# Designing a minibinder against a Zeta toxin domain-containing protein

Target sequence: MTKRMRIFAGPNGSGKSSIIKAIRNTEVQAGKTLDFGIYINADDIAQNLYVNGLDFSTYKIMYGQGEFEEIVQNSGLLRREFPLSRLLQCIKVSNNRLKVIRKVADEKNDNPYERIAQILADFLRKKLLKEGVKFSFETVFSHPSKVAIIKQAKEEGYKVYLYFVSTEDPTINVHRVKKVRVPQDGHDVPEGKIIDMYYRSMDLLYEAAQHCYQAYFLIIQKKENGITYLHNSS

Starting binder sequence: MDDDDYRIEARRNPENPNIIELIIELPDGRTFVFIAQYFDEEDEDKAFDSLERMITHFFGDFPGDPELREQLDEARK

The two are predicted to dock like this:
Amino acid sequence: MTKRMRIFAGPNGSGKSSIIKAIRNTEVQAGKTLDFGIYINADDIAQNLYVNGLDFSTYKIMYGQGEFEEIVQNSGLLRREFPLSRLLQCIKVSNNRLKVIRKVADEKNDNPYERIAQILADFLRKKLLKEGVKFSFETVFSHPSKVAIIKQAKEEGYKVYLYFVSTEDPTINVHRVKKVRVPQDGHDVPEGKIIDMYYRSMDLLYEAAQHCYQAYFLIIQKKENGITYLHNSS
Amino acid sequence: MDDDDYRIEARRNPENPNIIELIIELPDGRTFVFIAQYFDEEDEDKAFDSLERMITHFFGDFPGDPELREQLDEARK
């Protein structure tokens, strides 16, 4: 069975949801569509935490406290203001369902629901990857941990598919690149080649793509506001 | 990317010419696809520029490929 991991990356409002829907509806054979496997969305997790907690059975895994603590401790998502002890005080797990203890969570203004959702999403990804299960997830792709999971997935024999969507050129700060890259020899480097070193904002995506089986990068230009563009529409 | 047989294709999408596609197939079977879409004629140059900048970021020492430049110039016509 081929192990596949699909990552849908891009800022909120980028058209990412529309691309996901289009890919889900693509027929690969008559009457068959792509199978995303288990789907992980941190916003869905956060919503579930507000309502009735997270049922690990939905992801076809069983909660183990020792394993959970080990993965979370090594996640890089804990902070000085939100350590493992704070996380464990905020949650209760029974019958394979994790619930947030609202009284404890509300004692501090430290965004516990959002933090717990991100930690759970990371735990689920690592658990499913270890199990060799087909899965997919959405992300803004702003943290090095996403590159790390792609590398690990490749090492575990996964075919990794990266879909990045943006409504704007991610390299908007071209002038910052010009300041960083000036050749020392007598050969002139044209302005377009000043960008032969990639932008910092693109560093994570560039590195991630090197480990992907397929990578798709979609830049969708948006129509400008009517007030400004009538002058610019020529 | 020295001794590699790259397959490169840059074109306007035949069904929607406002979609510019660039497909790079590596010898080891990996595929990179860059897509830029615009909706108004005034944004056509921005779409091509965005595509070219992104490719330059990803393949900085790759833009020396004359086949890539020729296909992008042809698509822009």

All structures and binding outcomes here are computed predictions rather than experimental measurements.

## The paired strand and its surroundings

What does Thr31His do to the starting binder, our first parent sequence, where Thr31 forms backbone hydrogen bonds with target Tyr213 and Ala215?

Prediction: The design ranks lower and cannot be reliably placed on the target. Histidine offers the same backbone groups, so the side chain probably matters too.

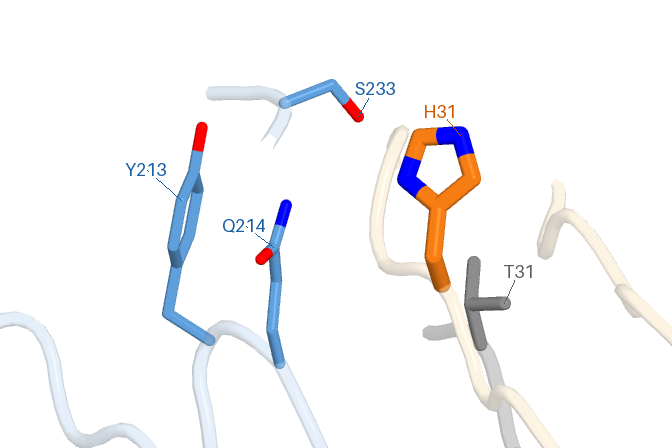
Thr31His near target Tyr213, Gln214 and Ser233, with the old side chain gray, the new one orange and target residues blue. The close-ups each come from a single predicted structure, whose polar contacts are dashed; the description keeps to bonds found in a majority of the models.

How about Thr31Lys/Gly60Pro, which changes that same strand residue and a loop glycine with no lasting target contact?

Prediction: This design ranks higher and becomes the parent sequence. Lys31 keeps the backbone bonds, lies against target Gln214 and hydrogen-bonds to Ser233. Pro60 makes no stable contact, and binder His57 leaves target Tyr199. Lysine's reach or proline's stiffness could explain the gain.

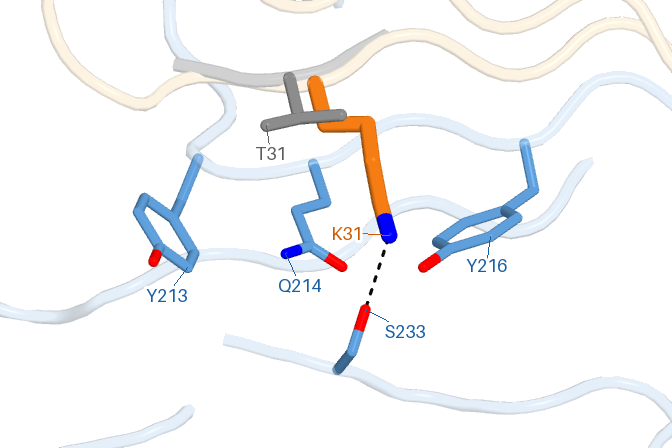
Thr31Lys beside target Gln214 and Ser233.

What follows from Lys31Tyr/Gln37Tyr, replacing that lysine and a glutamine whose backbone pairs with target Ile219 and Gln221?

Prediction: It ranks far worse, with no dependable binding arrangement. Bulky rings may crowd the paired strands, though either change could be responsible.

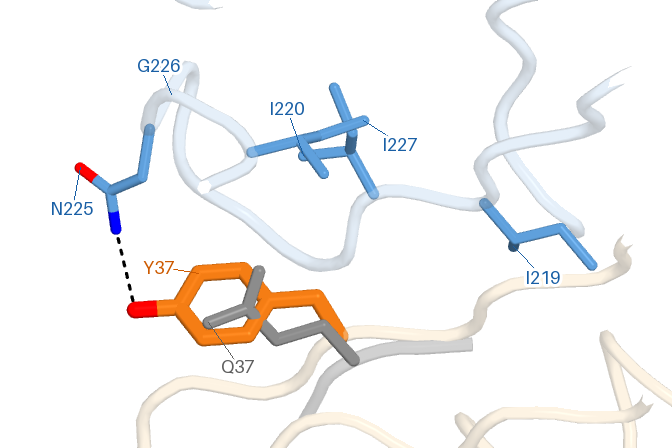
Gln37Tyr near target Ile219, Ile220 and Asn225.

In the binder's helix, Ser50 touches and hydrogen-bonds to target Asp169. How does Ser50Asn fare?

Prediction: The design underperforms in silico. Asn50 keeps both interactions, but binder Arg53 loses its salt bridge to Asp169 and binder Met54 leaves target Pro170. The larger side chain may nudge the helix.

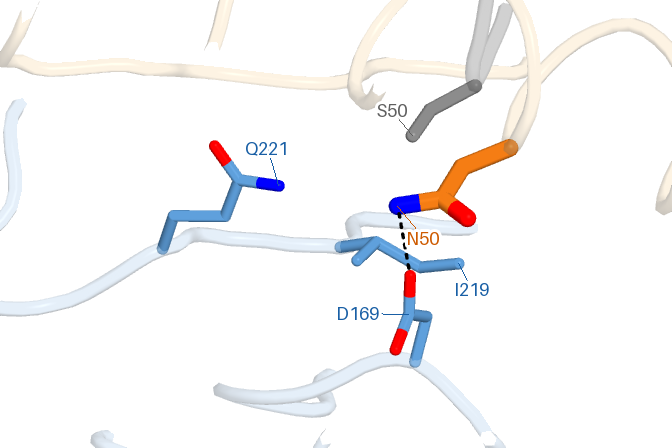
Ser50Asn near target Asp169, Ile219 and Gln221.

Binder Ile35 pairs with the backbone of target Phe217 and Ile219 and rests on Leu218, while binder Gly29 and Tyr38 graze target Tyr213 and Gln221, respectively. What does Gly29Leu/Ile35Phe/Tyr38His do?

Prediction: Binding is predicted to be much weaker, and the binder's position becomes uncertain. Extra bulk at 29 or 35 may disturb strand pairing.

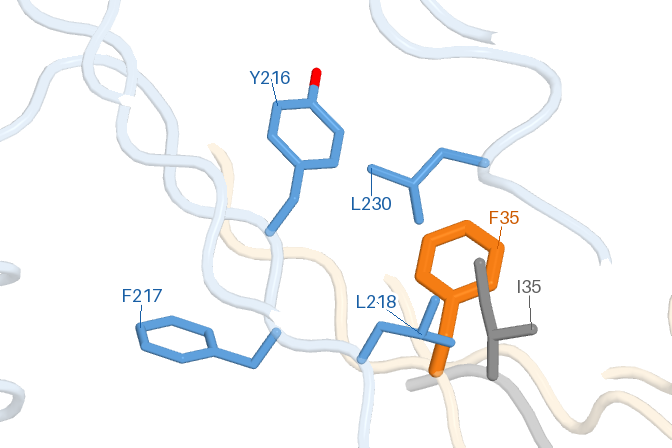
Ile35Phe near target Tyr216, Leu218 and Leu230.

What about Lys31Arg/Val33Thr? Lys31 reaches target Gln214 and Ser233, while binder Val33 pairs with target Ala215 and Phe217 and leans on Tyr216.

Prediction: The design ranks worse. Backbone bonds and packing persist, but Arg31 lacks the Ser233 hydrogen bond. That loss may be the cost, or polar threonine may suit the tyrosine ring less well than valine.

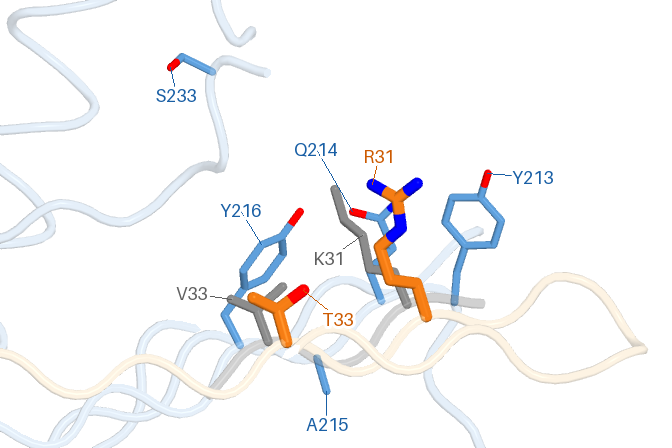
Lys31Arg/Val33Thr facing target Gln214, Tyr216 and Ser233.

Binder Asp40 forms a salt bridge with target Lys222, while binder Gly29 and Lys46 skim target Tyr213 and Gln221. Where does Gly29Ser/Asp40Asn/Lys46Leu rank?

Prediction: Lower than the parent sequence. Neutral Asn40 only brushes Lys222, and Ser29 and Leu46 make marginal contacts. Losing the charge pair is a plausible cause.

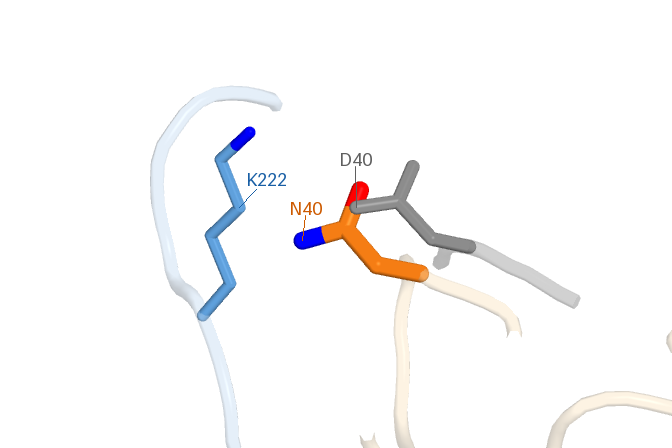
Asp40Asn beside target Lys222.

Binder Phe34 sits against target Phe217, and binder Phe39 against target Ile220, Lys222 and Asn225. What happens with Phe34Met/Phe39Leu?

Prediction: The design ranks far lower, and no trustworthy complex emerges. Both replacements are hydrophobic, which suggests that ring shape or size matters at one or both sites.

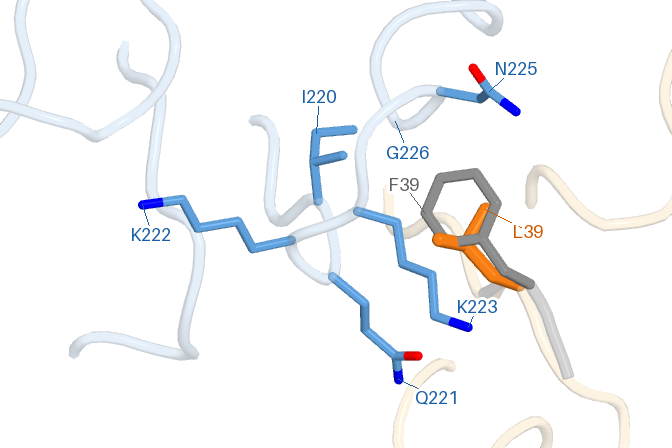
Phe39Leu near target Ile220, Lys222 and Asn225.

How does Ile35Leu/Phe39Thr compare, changing the same Phe39 and the isoleucine that covers target Leu218?

Prediction: It underperforms in silico. Leu35 keeps the old contacts and adds target Leu230, but Thr39 scarcely reaches target Gln221 and Lys223. The lost aromatic packing probably outweighs any gain.

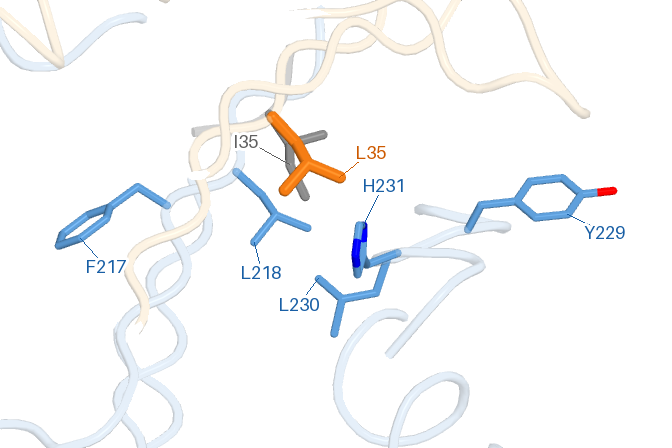
Ile35Leu near target Leu218 and Leu230.

Binder Gln37 pairs with target Ile219 and Gln221, binder Asp43 grazes Gln221, and binder Asn16 has no regular partner. What does Asn16Asp/Gln37Thr/Asp43Glu bring?

Prediction: The design ranks worse. Thr37 keeps the pairing and adds packing with target Ile220 and Tyr229, Asp16 and Glu43 make only faint contacts, and binder Met54 gains target Thr171. These contacts do not explain the decline.

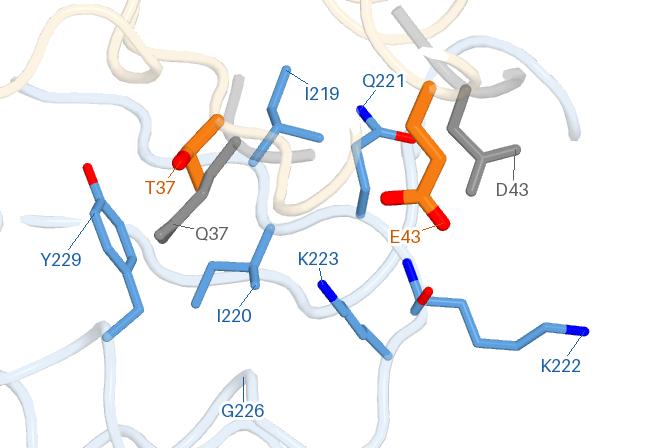
Gln37Thr/Asp43Glu near target Ile220, Gln221 and Tyr229.

Binder Arg30 hydrogen-bonds to the backbone of target Gln210 and lies on Tyr213. What comes of Arg30Lys/Phe34Tyr/Ile35Ser, which also changes the side chains meeting target Phe217 and Leu218?

Prediction: It is predicted to bind more weakly. Tyr34 and Ser35 retain their partners, but Lys30 loses arginine's contacts and approaches target Lys154, a possible repulsion. The binder shifts: its Met54 leaves target Pro170 and Phe217, and its His57 trades target Met202 for a hydrogen bond to Asp203.

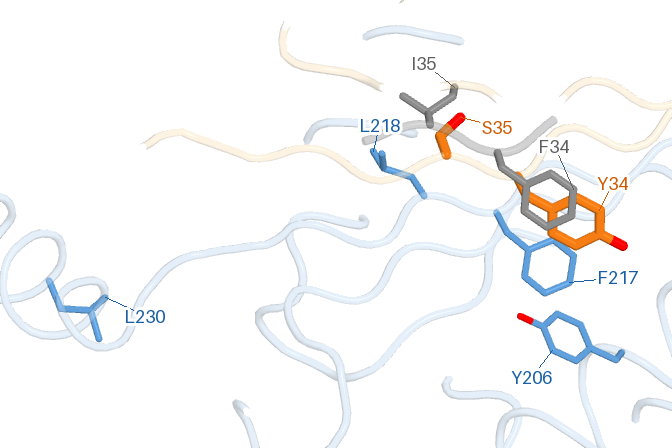
Phe34Tyr/Ile35Ser near target Phe217 and Leu218.

## The helix face and outlying loops

Binder Asn13 has no persistent target contact, and helix residue Ala47 just reaches target Gln221. What is the effect of Asn13Leu/Ala47Ile?

Prediction: The design ranks far worse. Leu13 stays unengaged, while Ile47 and binder Asp43 press against Gln221. Binder Arg53, Met54 and His57 lose contacts with target Asp169, Phe217 and Met202, respectively, so added bulk may lever the helix away.

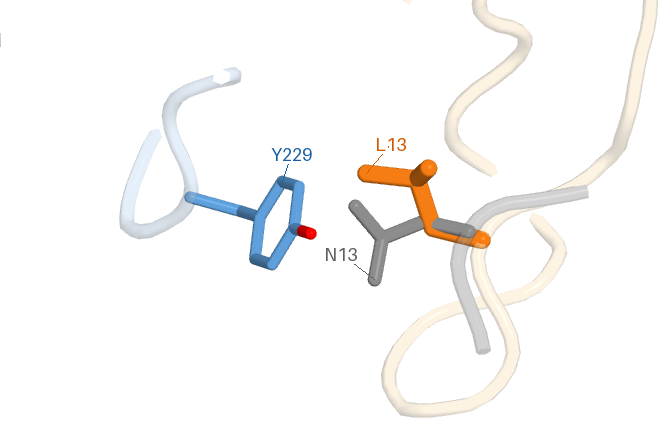
Asn13Leu with target Tyr229.

Binder Phe58 contacts target Met202, Leu205, Tyr206 and Phe217. How does Phe58Val fare in this hydrophobic patch?

Prediction: It outperforms the parent sequence in silico and takes its place. Val58 retains Leu205 and Phe217, while binder Met54 now reaches Met202 and binder Pro60 meets Tyr206. A smaller side chain may let these neighbours settle in, offsetting the loss of the Arg53 salt bridge and of Met54's contact with target Pro170.

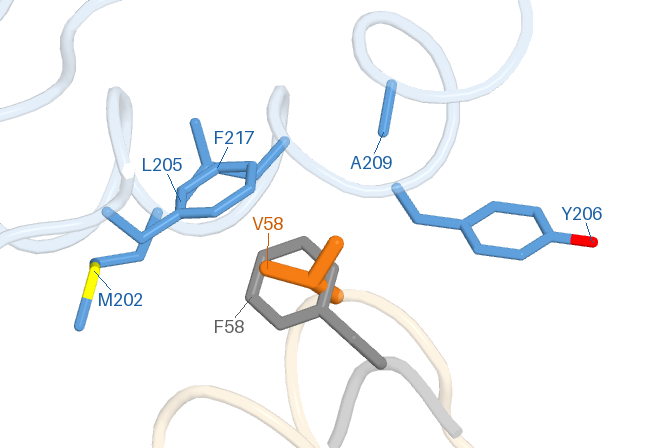
Phe58Val among target Met202, Leu205, Tyr206 and Phe217.

What does Glu15Gly do to a binder loop whose glutamate lightly brushes target Tyr229?

Prediction: The ranking is about the same, and the change is not kept. Gly15 has no stable partner, suggesting that the old contact contributes little.

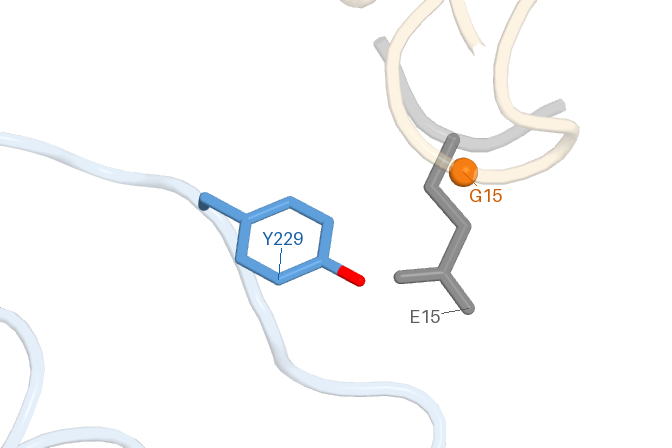
Glu15Gly near target Tyr229.

## The strand's end, the helix and the N-terminus

Binder Gln37 now pairs only with target Ile219, while binder Lys46 and Ser50 meet target Glu168 through a salt bridge and a hydrogen bond. What about Gln37Pro/Lys46Arg/Ser50Asn?

Prediction: The design is predicted to bind more tightly and becomes the parent sequence. Pro37, lacking a backbone NH, gives up the pairing but rests on target Leu218. Arg46 and Asn50 keep the Glu168 interactions, adding a hydrogen bond to target Gln221 and packing with Ile219, respectively. Gln221 also gains a backbone hydrogen bond with binder Asp43 while losing binder Phe39. Since Ser50Asn alone ranks lower in an earlier background, its effect may depend on its surroundings.

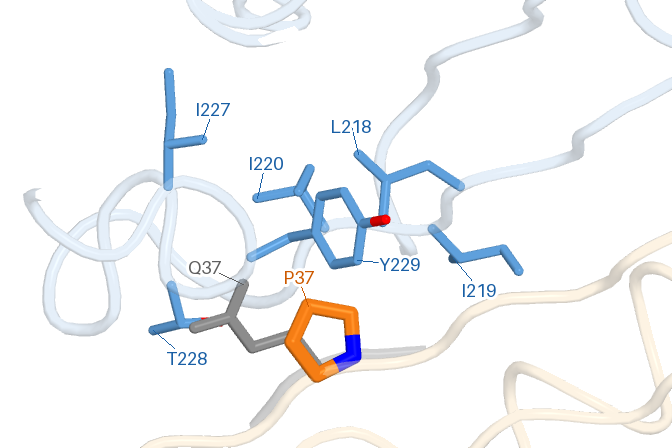
Gln37Pro near target Leu218, Ile219 and Tyr229.

With Asn50 bonded to target Glu168 and touching Ile219, what does Asn50Arg do?

Prediction: It ranks lower. Arg50 forms a salt bridge with Glu168 and contacts Ile219 and Gln221, and binder residues 37 to 39 gain contacts. However, binder Arg46 loses both partners and Asp43 its Gln221 bond. The new arginine appears to compete with the existing network.

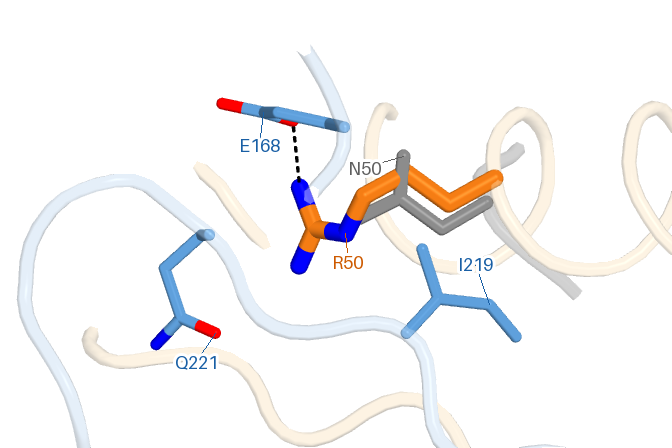
Asn50Arg beside target Glu168, Ile219 and Gln221.

Binder Asp2 has no sustained target contact. How does Asp2Asn compare?

Prediction: It ranks about level, so the parent sequence stays. Asn2 also finds no partner, and this charge probably matters little.

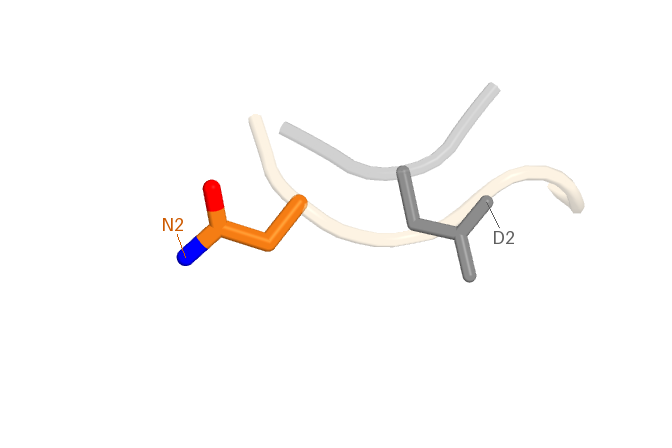
Asp2Asn, with no target residue close enough to show.

Binder His57 lies against target Met202. What follows from His57Leu?

Prediction: The ranking is essentially unchanged, and histidine is retained. Leu57 also meets Met202, although binder Met54 loses target Phe164. Either side chain seems able to cover the methionine.

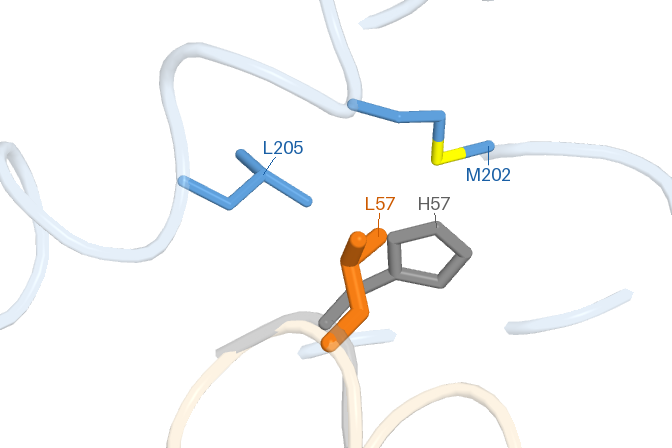
His57Leu near target Met202 and Leu205.

## The whole interface

The best design carries Thr31Lys/Gln37Pro/Lys46Arg/Ser50Asn/Phe58Val/Gly60Pro. It ranks far higher than the start, and its interface is predicted with confidence.

Final binder sequence: MDDDDYRIEARRNPENPNIIELIIELPDGRKFVFIAPYFDEEDEDRAFDNLERMITHVFPDFPGDPELREQLDEARK

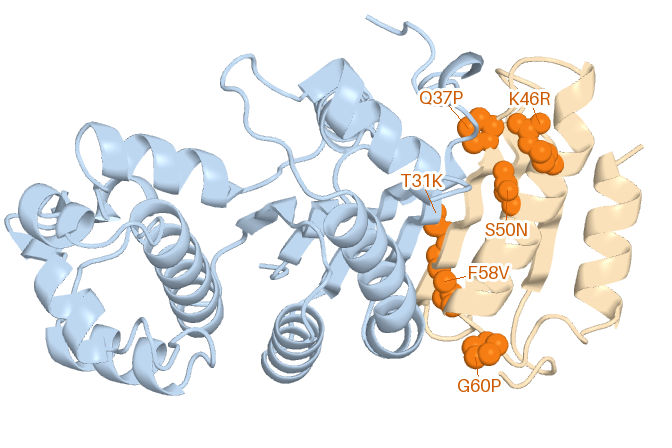
The final complex, with the target pale blue, the binder pale orange and side chains that differ from the start as orange spheres.

The predictions favor a binder strand whose residues 31, 33 and 35 pair with the target backbone from Tyr213 to Ile219. Long, basic Arg30 and Lys31 lead into hydrophobic Phe32, Val33, Phe34, Ile35 and Pro37. On the binder's helix, they favor polar Arg46 and Asn50 together at target Glu168, and Met54 with a compact Val58 against the patch formed by target Met202, Leu205 and Phe217. Binder Pro60 covers neighbouring Tyr206.

They disfavor histidine at binder position 31 and a competing arginine at 50. Less certainly, because the changes come in groups, they argue against new rings along the strand, extra bulk at 47, and replacing Arg30, Phe34, Phe39 or Asp40. Against this target, an added contact is best judged together with the contacts it displaces.